# Antibody Fv variants against a DUF2622 domain-containing protein

The target is a DUF2622 domain-containing protein from Morganellaceae.

Target sequence: MSEYLVRVEIYDASIEDYEFLHNAMSGIGMYKSLHIQGLDLKALPDGTYFGASLLTAIALRDRVLAISRPLSSDEPSIFVAQVSDWASCLHSLN

Starting Fv, with the heavy (H:) and light (L:) chains each numbered sequentially: VH: EVQLVQSGAEVKKPGESLKISCKGSGYTFTLYSIAWVRQMPGKGLEWMGMIDLYTSYIRYSPSFQGQVTISADKSITTAYLQWSSLKASDTAMYYCARKDFDDGWSYDYWGQGTLVTVSS VL: DIVMTQTPLSSPVTLGQPASISCRSSQSRDPELLRRRLSWLQQRPGQPPRLLIYKASNRASGVPDRFSGSGAGTDFTLKISRVEAEDVGVYYCMQTAQSIPTFGGGTKVEIK

Predicted structure:
């Protein structure tokens, strides 16, 4: 089980398209928010997702592409990084 | 061999419901989107909407939003176009087409068409 | 939405002579994307549409080399170098550069 940071950009998308994207990404374990023990739920920057997956980075990228491409007017821009260390300064969702 | 095979021609009366089908074969159905295209008698092509078979995301043209329902059954590799109450103005040829995200986002394979005739 | 305008509406052509069909977009914020998302379809009488050209200039599999596409910006052209009897039909340009695709109005190619 590896932790991943995923950045996705889709083009010419509506609010409804972004909501669909967020929900579909959560279905593969990639969330637009972080839960930090002892803190409020934190919002990742727009188009940024974090989570754990058994998939390789390449396999995760392919899933993200399949999710995002019907929502975009051009090929989505996708970056997947396996994370060994991270730090944040994020706003609370509450 | 990639094929899209549509259900047969329909003759209906105004107010009746109808569901027509498009069965894909010869490819991995869930890797593509299927669009529905209307061609009224003697007229051009009109994009009605699309379903993405990986996500089940559905997009409608504004002209067709609320007028038809698009759906799919992935287990039998079939997409559907559906009316709850047909009008005489729905008389047309209806095509399904596969969207290829790899080669210019083109519609590379088309069904043979389903003629729908709605008359009193 | 992008409006695709085709000219001429009808193109009567003598067998063996060239035909040229124009497709113009009403606008595009991204002309390079439009080129990558511009396709041409052929619809022979009584048949479904068939992909001829994608990415403005790439022939689809099985399409004879007498068909060629070109264009940039908002202006695109389909050419048939020597029209044959089997080329009779209606030709449509199509853009998939936006969330809602649109077709040109069609150009009927016929033998005179």
């Amino acid at each position: 089980m590896s932790e991943y940071l995923v950045r996705v950009e889709i083009y010419d998308a509506s609010i409804e398209d972004y909501e669909f994207l967020h929900n579909a990404m959560s279905g593969i374990g990639m969330y637009k928010s972080l839960h930090i023990q002892g803190l409020d739920l934190k919002a990742l920057p727009d188009g940024t997702y974090f989570g754990a997956s058994l998939l390789t980075a390449i396999a995760l990228r392919d899933r993200v592409l399949a999710i995002s491409r019907p929502l975009s007017s051009d090929e989505p821009s996708i970056f997947v990084a396996q994370v060994s260390d991270w730090a944040s300064c994020l706003h609370s969702l509450n | 061999e990639v094929q899209l095979v549509q259900s047969g021609a329909e003759v209906k009366k105004p107010g009746e419901s109808l569901k027509i089908s498009c069965k894909g074969s010869g490819y991995t159905f869930t890797l593509y989107s299927i669009a529905w295209v209307r061609q009224m008698p003697g007229k051009g092509l009109e994009w009605m909407g699309m379903i993405d078979l990986y996500t089940s995301y559905i997009r409608y043209s504004p002209s067709f939003q609320g007028q038809v329902t698009i759906s799919a059954d992935k287990s039998i590799t079939t997409a559907y176009l559906q009316w709850s109450s047909l009008k005489a103005s729905d008389t047309a040829m209806y095509y399904c087409a596969r969207k290829d995200f790899d080669d210019g986002w083109s519609y590379d394979y088309w069904g043979q068409g389903t003629l729908v005739t709605v008359s009193s | 939405d992008i409006v695709m305008t085709q000219t001429p509406l009808s193109s009567p052509v003598t067998l063996g002579q060239p035909a040229s069909i124009s497709c113009r977009s009403s606008q595009s914020r991204d002309p390079e994307l439009l080129r990558r998302r511009l396709s041409w379809l052929q619809q022979r009488p009584g048949q479904p549409p068939r992909l001829l050209i994608y990415k403005a200039s790439n022939r689809a599999s099985g399409v004879p080399d007498r068909f060629s596409g070109s264009g940039a910006g908002t202006d695109f052209t389909l050419k048939i170098s020597r029209v044959e009897a089997e080329d009779v039909g209606v030709y449509y340009c199509m853009q998939t550069a936006q969330s809602i695709p649109t077709f040109g109005g069609g150009t009927k190619v016929e033998i005179k």

Every structure here, and every gain or loss in binding, is a computational estimate rather than a measurement.

## Candidate 1: H:L31Y + H:T55I

The predicted outcome of H:L31Y + H:T55I is a less stable complex than that of the starting design, our first reference. In that design, H:L31 in CDR-H1 makes a backbone hydrogen bond to target R69, and H:T55 in CDR-H2 rests against target F20 and I67. Both replacements add bulk, but the variant cannot be placed reliably, and their effects cannot be separated.

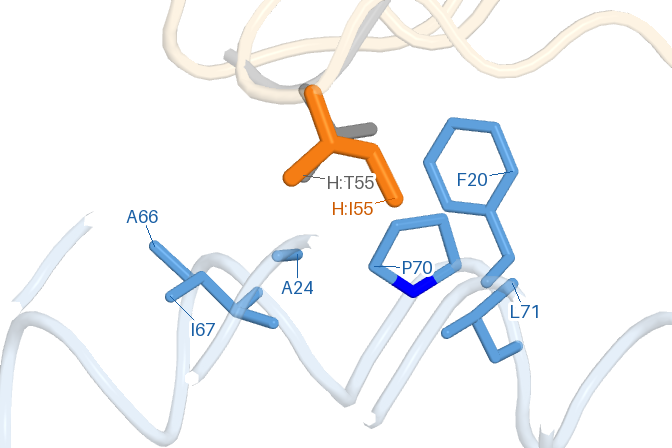
H:T55I near target F20 and I67, with the old side chain gray, the new one orange and target residues blue. These views use one predicted model apiece and draw its polar contacts as dashes; the text counts only contacts that most of the models share.

## Candidate 2: H:F101L

With H:F101L, the binder's predicted affinity falls sharply. The H:F101 ring in CDR-H3 lies against R69 and P70 on a target helix, whereas the leucine variant has no dependable pose. Arginine and proline both pack well against aromatic faces, which a branched aliphatic side chain probably cannot imitate.

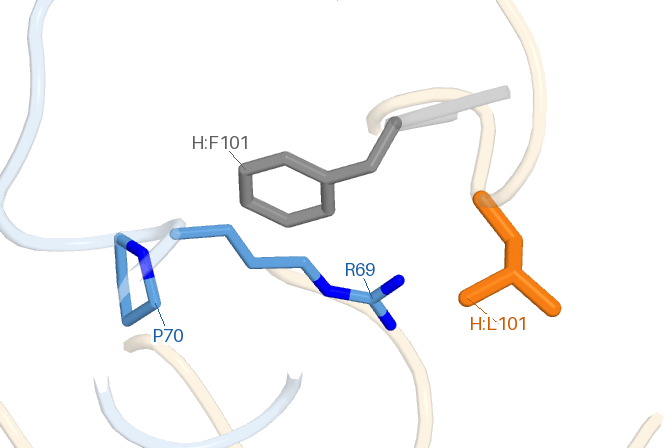
H:F101L laid onto the reference pose, beside target R69 and P70.

## Candidate 3: H:W105H + L:R37H

H:W105H + L:R37H is expected to lower affinity. H:W105 in CDR-H3 covers the target loop from S72 to E75, while L:R37 in CDR-L1 forms a salt bridge with target D74. The new geometry is uncertain, but histidine is smaller than tryptophan and mostly uncharged, so packing, charge pairing or both could suffer.

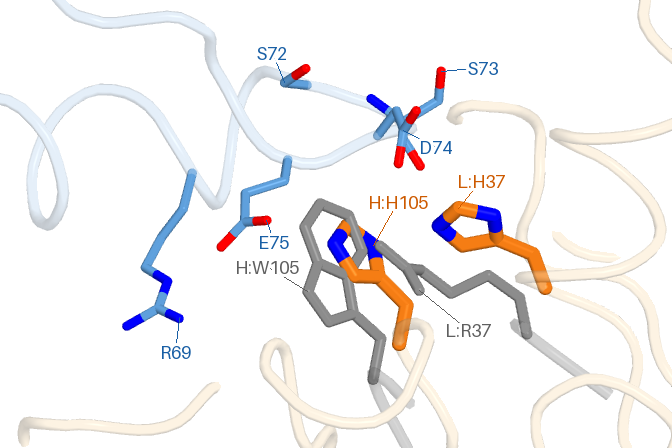
H:W105H + L:R37H with target R69 and S72 through E75.

## Candidate 4: L:A97Q

From what the model says, L:A97Q likely diminishes binding greatly. L:A97 in CDR-L3 only grazes target S73, and the glutamine variant cannot be positioned with confidence. There may be no room for a longer side chain, though so slight a contact does not explain the loss.

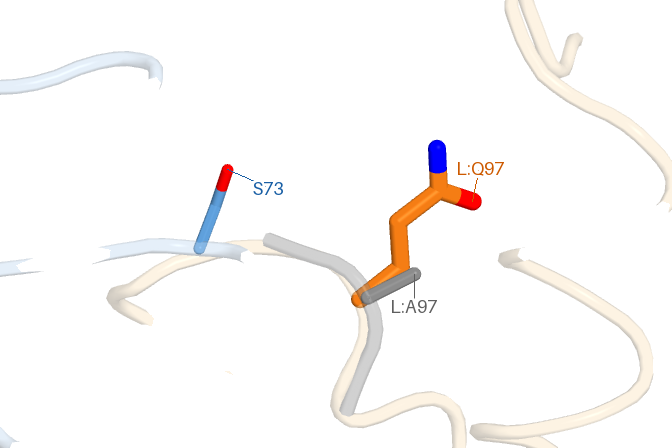
L:A97Q beside target S73.

## Candidate 5: H:Y57F

The H:Y57F replacement strongly boosts predicted affinity and gives us a new reference. In CDR-H2, H:Y57 hydrogen-bonds to target D17 and leans on target F20 and L71. Phenylalanine gives up the hydrogen bond, keeps both nonpolar contacts and also meets target P70. My reading is that the hydroxyl costs more in desolvation or ring placement than its bond repays.

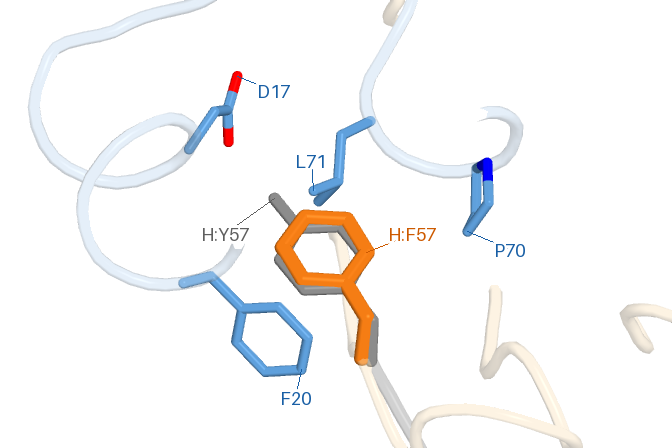
H:Y57F among target D17, F20, P70 and L71.

## Candidate 6: H:F101M

Against this target, H:F101M makes for a much worse predicted binder. Methionine still touches target R69 and P70, and R69 gains a salt bridge with H:D102 while losing its backbone hydrogen bond with H:L31. The new ion pair evidently does not compensate. As with leucine, hydrophobicity alone seems a poor substitute for the ring.

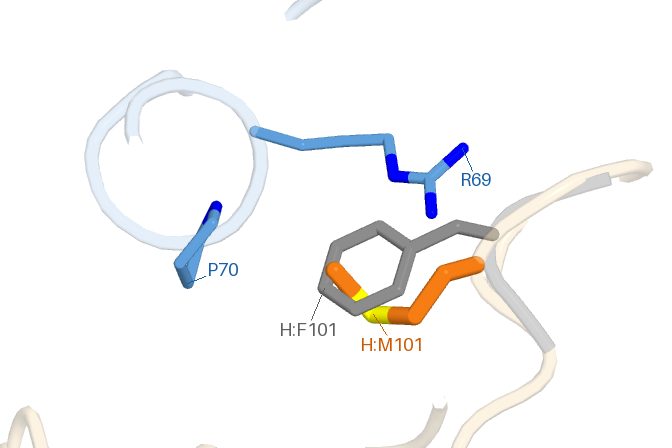
H:F101M next to target R69 and P70.

## Candidate 7: H:D102Y + H:W105Y

The computed outcome of H:D102Y + H:W105Y is a greatly destabilized complex. H:D102 has no persistent target contact in the reference, while H:W105 spans target S72 through E75. Neither tyrosine can be located reliably. A smaller ring at H:105 may cover less surface, or losing the aspartate may reshape CDR-H3.

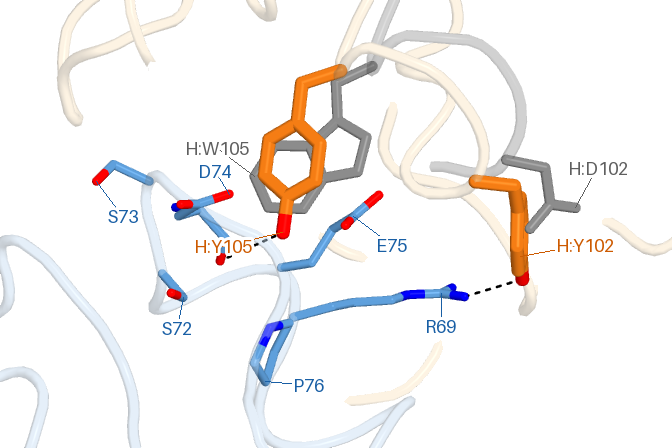
H:D102Y + H:W105Y with target R69 and S72 through P76.

## Candidate 8: H:L31S + H:F101Y

Through H:L31S + H:F101Y, modelled affinity rises, and both replacements join H:Y57F in the reference. H:S31 retains the backbone hydrogen bond to target R69, and H:Y101 sits on target R69 and P70 as phenylalanine does. Serine may remove needless hydrophobic surface, and tyrosine preserves the aromatic face, but the unchanged contacts neither explain the gain nor assign it to either replacement.

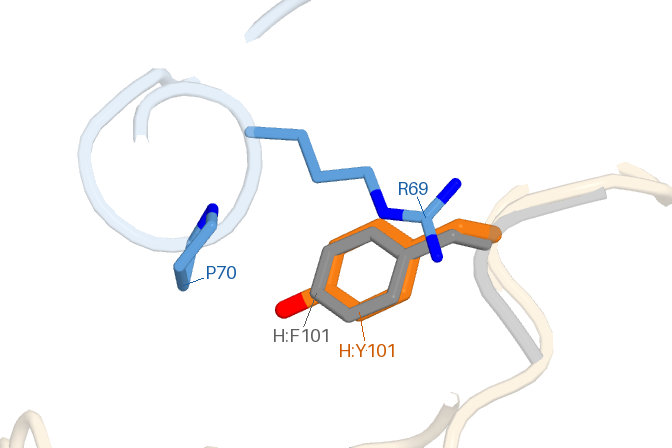
H:F101Y beside target R69 and P70.

## Candidate 9: H:F57H

H:F57H in the binder is expected to reduce affinity. Histidine stays against target F20 and L71 but no longer reaches P70. Taken with the tyrosine comparison, this suggests that the patch prefers a wholly nonpolar ring.

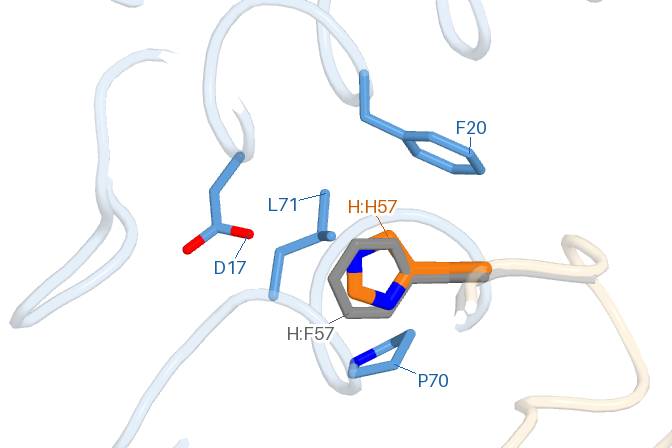
H:F57H with target D17, F20, P70 and L71.

## Candidate 10: H:Y54R

According to the model, H:Y54R likely weakens binding severely. H:Y54 in CDR-H2 lies over A66 and I67 on the target helix, and no trustworthy pose emerges with arginine. A positive charge would plausibly suit neither that nonpolar surface nor nearby target R63.

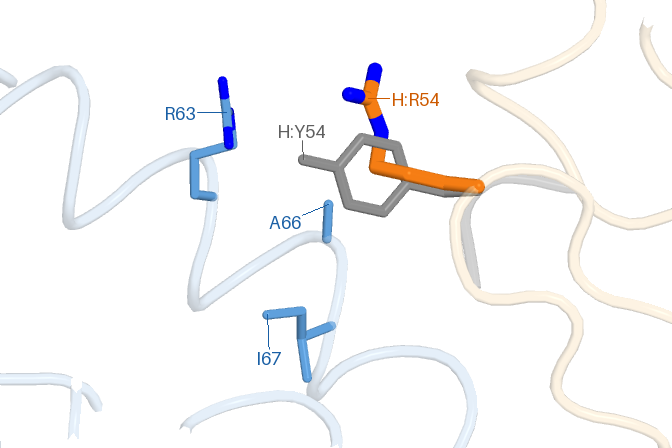
H:Y54R near target R63, A66 and I67.

## Candidate 11: H:T55M + H:Y101F

The H:T55M + H:Y101F pair badly compromises predicted affinity. In the reference, H:T55 meets target F20 and I67, and H:Y101 meets target R69 and P70; the variant's contacts are uncertain. Since earlier references accommodate H:F101, I suspect crowding by the methionine, but that replacement is not tested alone.

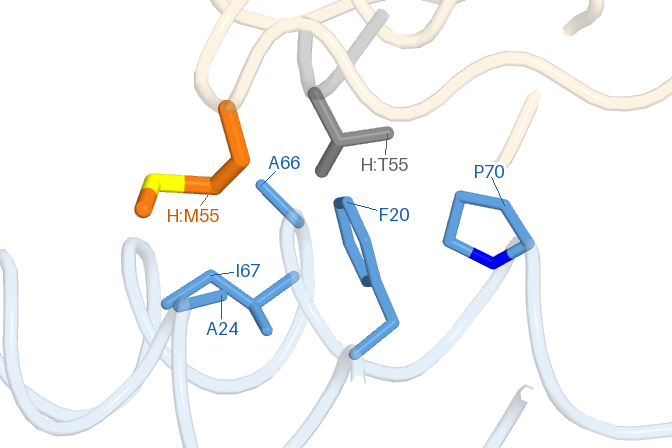
H:T55M among target F20, A24, A66, I67 and P70.

## Candidate 12: H:Y54E

H:Y54E makes for a far weaker binder in the calculation. Glutamate forms a salt bridge with target R63 and still touches A66, but loses the tyrosine's contact with target I67. With both charges faring poorly here, the ring's coverage of the helix appears to matter more than an ion pair.

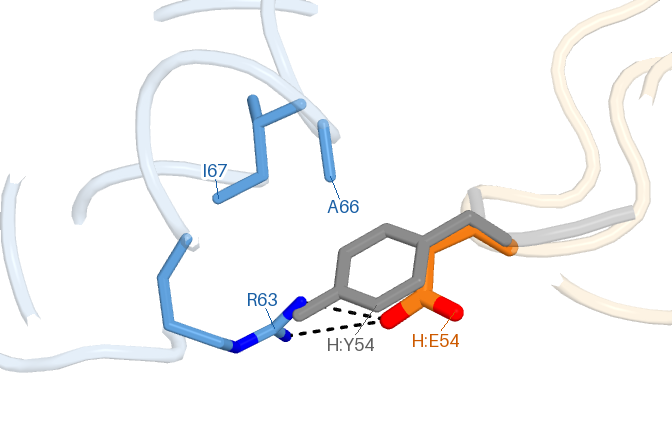
H:Y54E beside target R63, A66 and I67.

## Candidate 13: H:D52N + H:F57G

For H:D52N + H:F57G, the predicted outcome is a much less stable complex. H:D52 in CDR-H2 abuts target P70, and H:F57 covers target F20, P70 and L71. The variant has no convincing placement. Glycine removes the ring and may loosen the loop, although neutralizing H:D52 could also contribute.

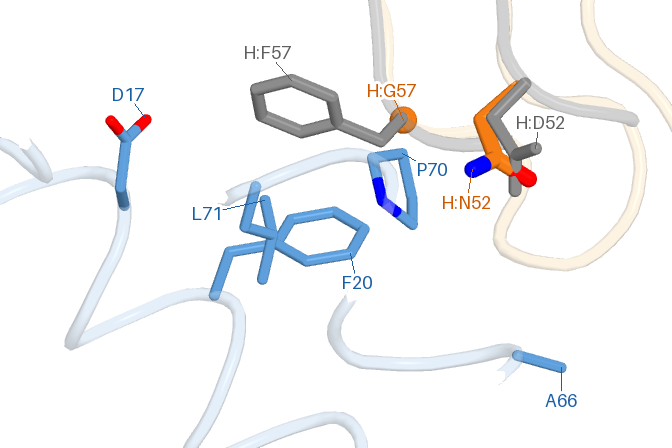
H:D52N + H:F57G laid onto the reference pose, near target F20, P70 and L71.

## Candidate 14: H:F57T + H:Y101Q

When the binder takes H:F57T + H:Y101Q, its computed affinity falls steeply. This removes two rings that meet target P70, with H:F57 also contacting target F20 and L71 and H:Y101 contacting target R69. Where the new side chains sit is unclear, but these smaller, polar residues probably cannot supply the same broad packing.

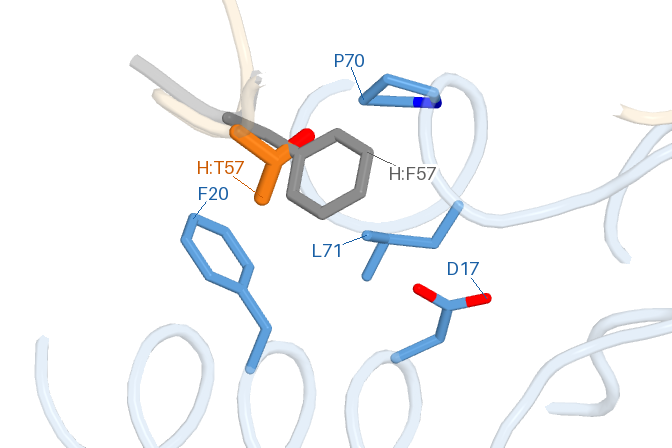
H:F57T superimposed on the reference pose, with target D17, F20, P70 and L71.

## Candidate 15: H:W105Y

H:W105Y on its own is expected to lower affinity. Tryptophan reaches target S72, S73, D74 and E75, whereas tyrosine keeps only S73. Aromatic character alone seems insufficient here, as the target loop apparently needs the breadth of the indole.

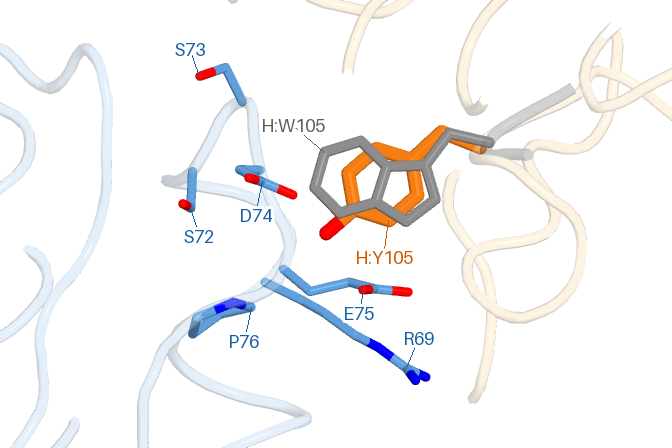
H:W105Y alongside target R69 and S72 through P76.

## Candidate 16: H:Y101A

The model indicates that H:Y101A likely causes a large loss of binding. Alanine strips away the ring that lies on target R69 and P70, and the resulting pose is unreliable. This agrees with the leucine and methionine results in pointing to an aromatic requirement.

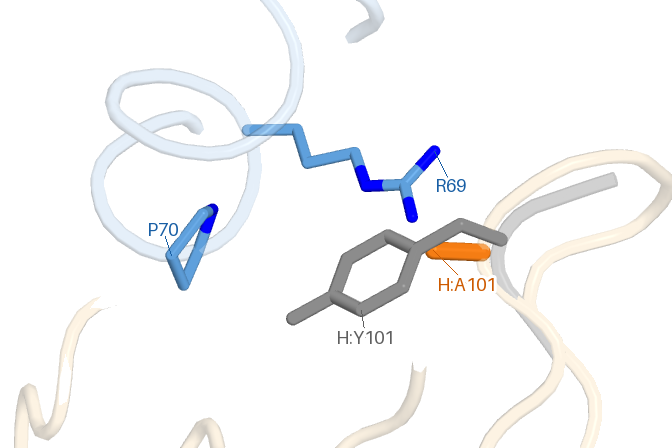
H:Y101A laid onto the reference pose, beside target R69 and P70.

## Candidate 17: L:S99K

The L:S99K replacement boosts predicted affinity and is carried into the reference. L:S99 in CDR-L3 only brushes target D12 and S73. Lysine packs against both, donates a hydrogen bond to the D12 backbone and forms a salt bridge with target D17. Its length and charge seem to engage an acidic patch that serine can scarcely reach.

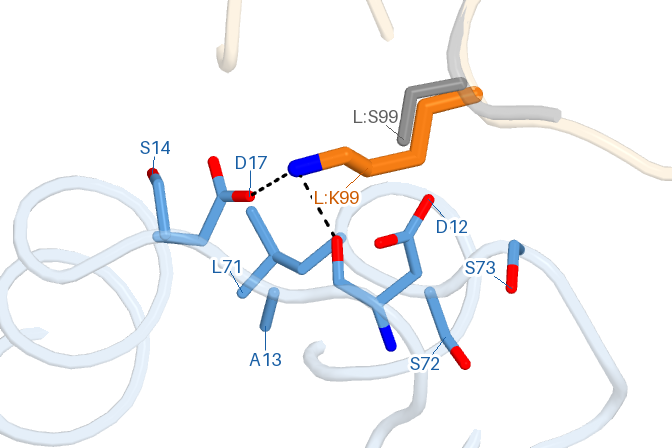
L:S99K among target residues including D12, D17 and S73.

## Candidate 18: H:S56V + L:R37N

Against the target, H:S56V + L:R37N is predicted to make a much poorer binder. H:S56 in CDR-H2 skims target F20, and valine holds no steady contact. L:N37 loses the arginine's salt bridge to target D74 and only grazes S73 and D74. H:W105 picks up target R69 and P76 without rescuing the complex. The lost charge pair is the likelier cause, though valine could also disturb its own loop.

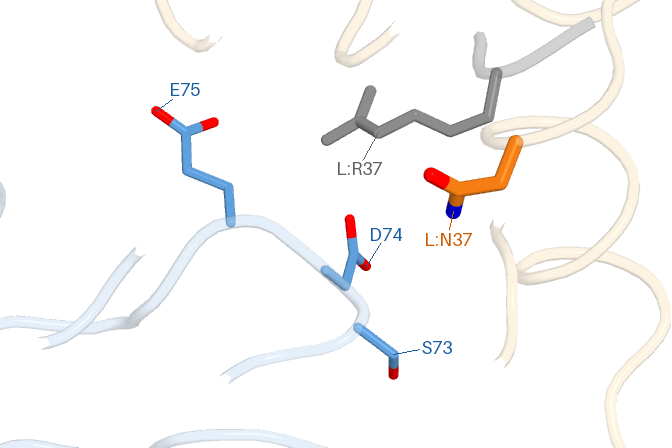
L:R37N near target S73, D74 and E75.

## The resulting design and what the target wants

The best design is candidate 17, which carries H:L31S + H:Y57F + H:F101Y + L:S99K. It is predicted to bind far better than the start, and its interface is modelled with confidence.

Final sequence: VH: EVQLVQSGAEVKKPGESLKISCKGSGYTFTSYSIAWVRQMPGKGLEWMGMIDLYTSFIRYSPSFQGQVTISADKSITTAYLQWSSLKASDTAMYYCARKDYDDGWSYDYWGQGTLVTVSS VL: DIVMTQTPLSSPVTLGQPASISCRSSQSRDPELLRRRLSWLQQRPGQPPRLLIYKASNRASGVPDRFSGSGAGTDFTLKISRVEAEDVGVYYCMQTAQKIPTFGGGTKVEIK

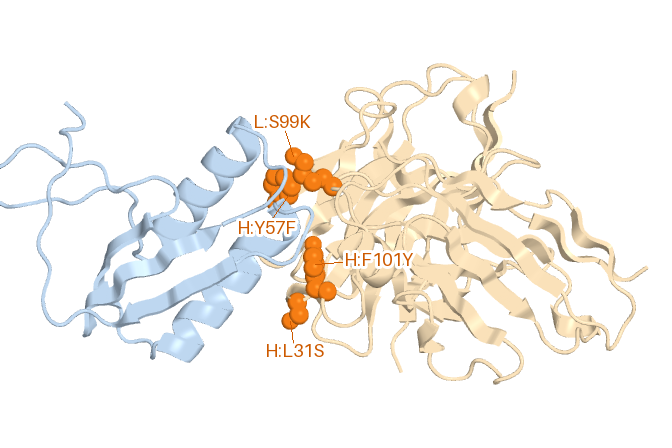
The whole final complex, with the target pale blue, the binder pale orange and side chains that differ from the start as orange spheres.

The predictions favor aromatic rings over the target's helical surface: phenylalanine at H:57 against F20 and L71, tyrosine at H:54 against A66 and I67, and tyrosine or phenylalanine at H:101 against R69 and P70. The best design pairs H:Y101 with H:S31. Around these rings, the compact H:T55 meets target F20 and I67, while H:M50 and H:D52 adjoin target P70. The target loop from S72 to E75 is best served by tryptophan at H:105.

They also favor long, positive side chains facing the target's acids. L:R36 and L:R37 pair with target D74, against which L:L33 packs, and H:R59 and L:K99 pair with target D17. L:D30 places a like charge near target D74, but its effect is untested.

The predictions argue against nonaromatic residues at H:101, charge at H:54, polar rings at H:57, a smaller ring at H:105 and glutamine at L:97. Enlarging H:T55 or removing the charge of L:R37 also looks unfavorable, though that evidence comes only from paired replacements. In this series, a new salt bridge accompanies a predicted gain only when the aromatic packing stays in place.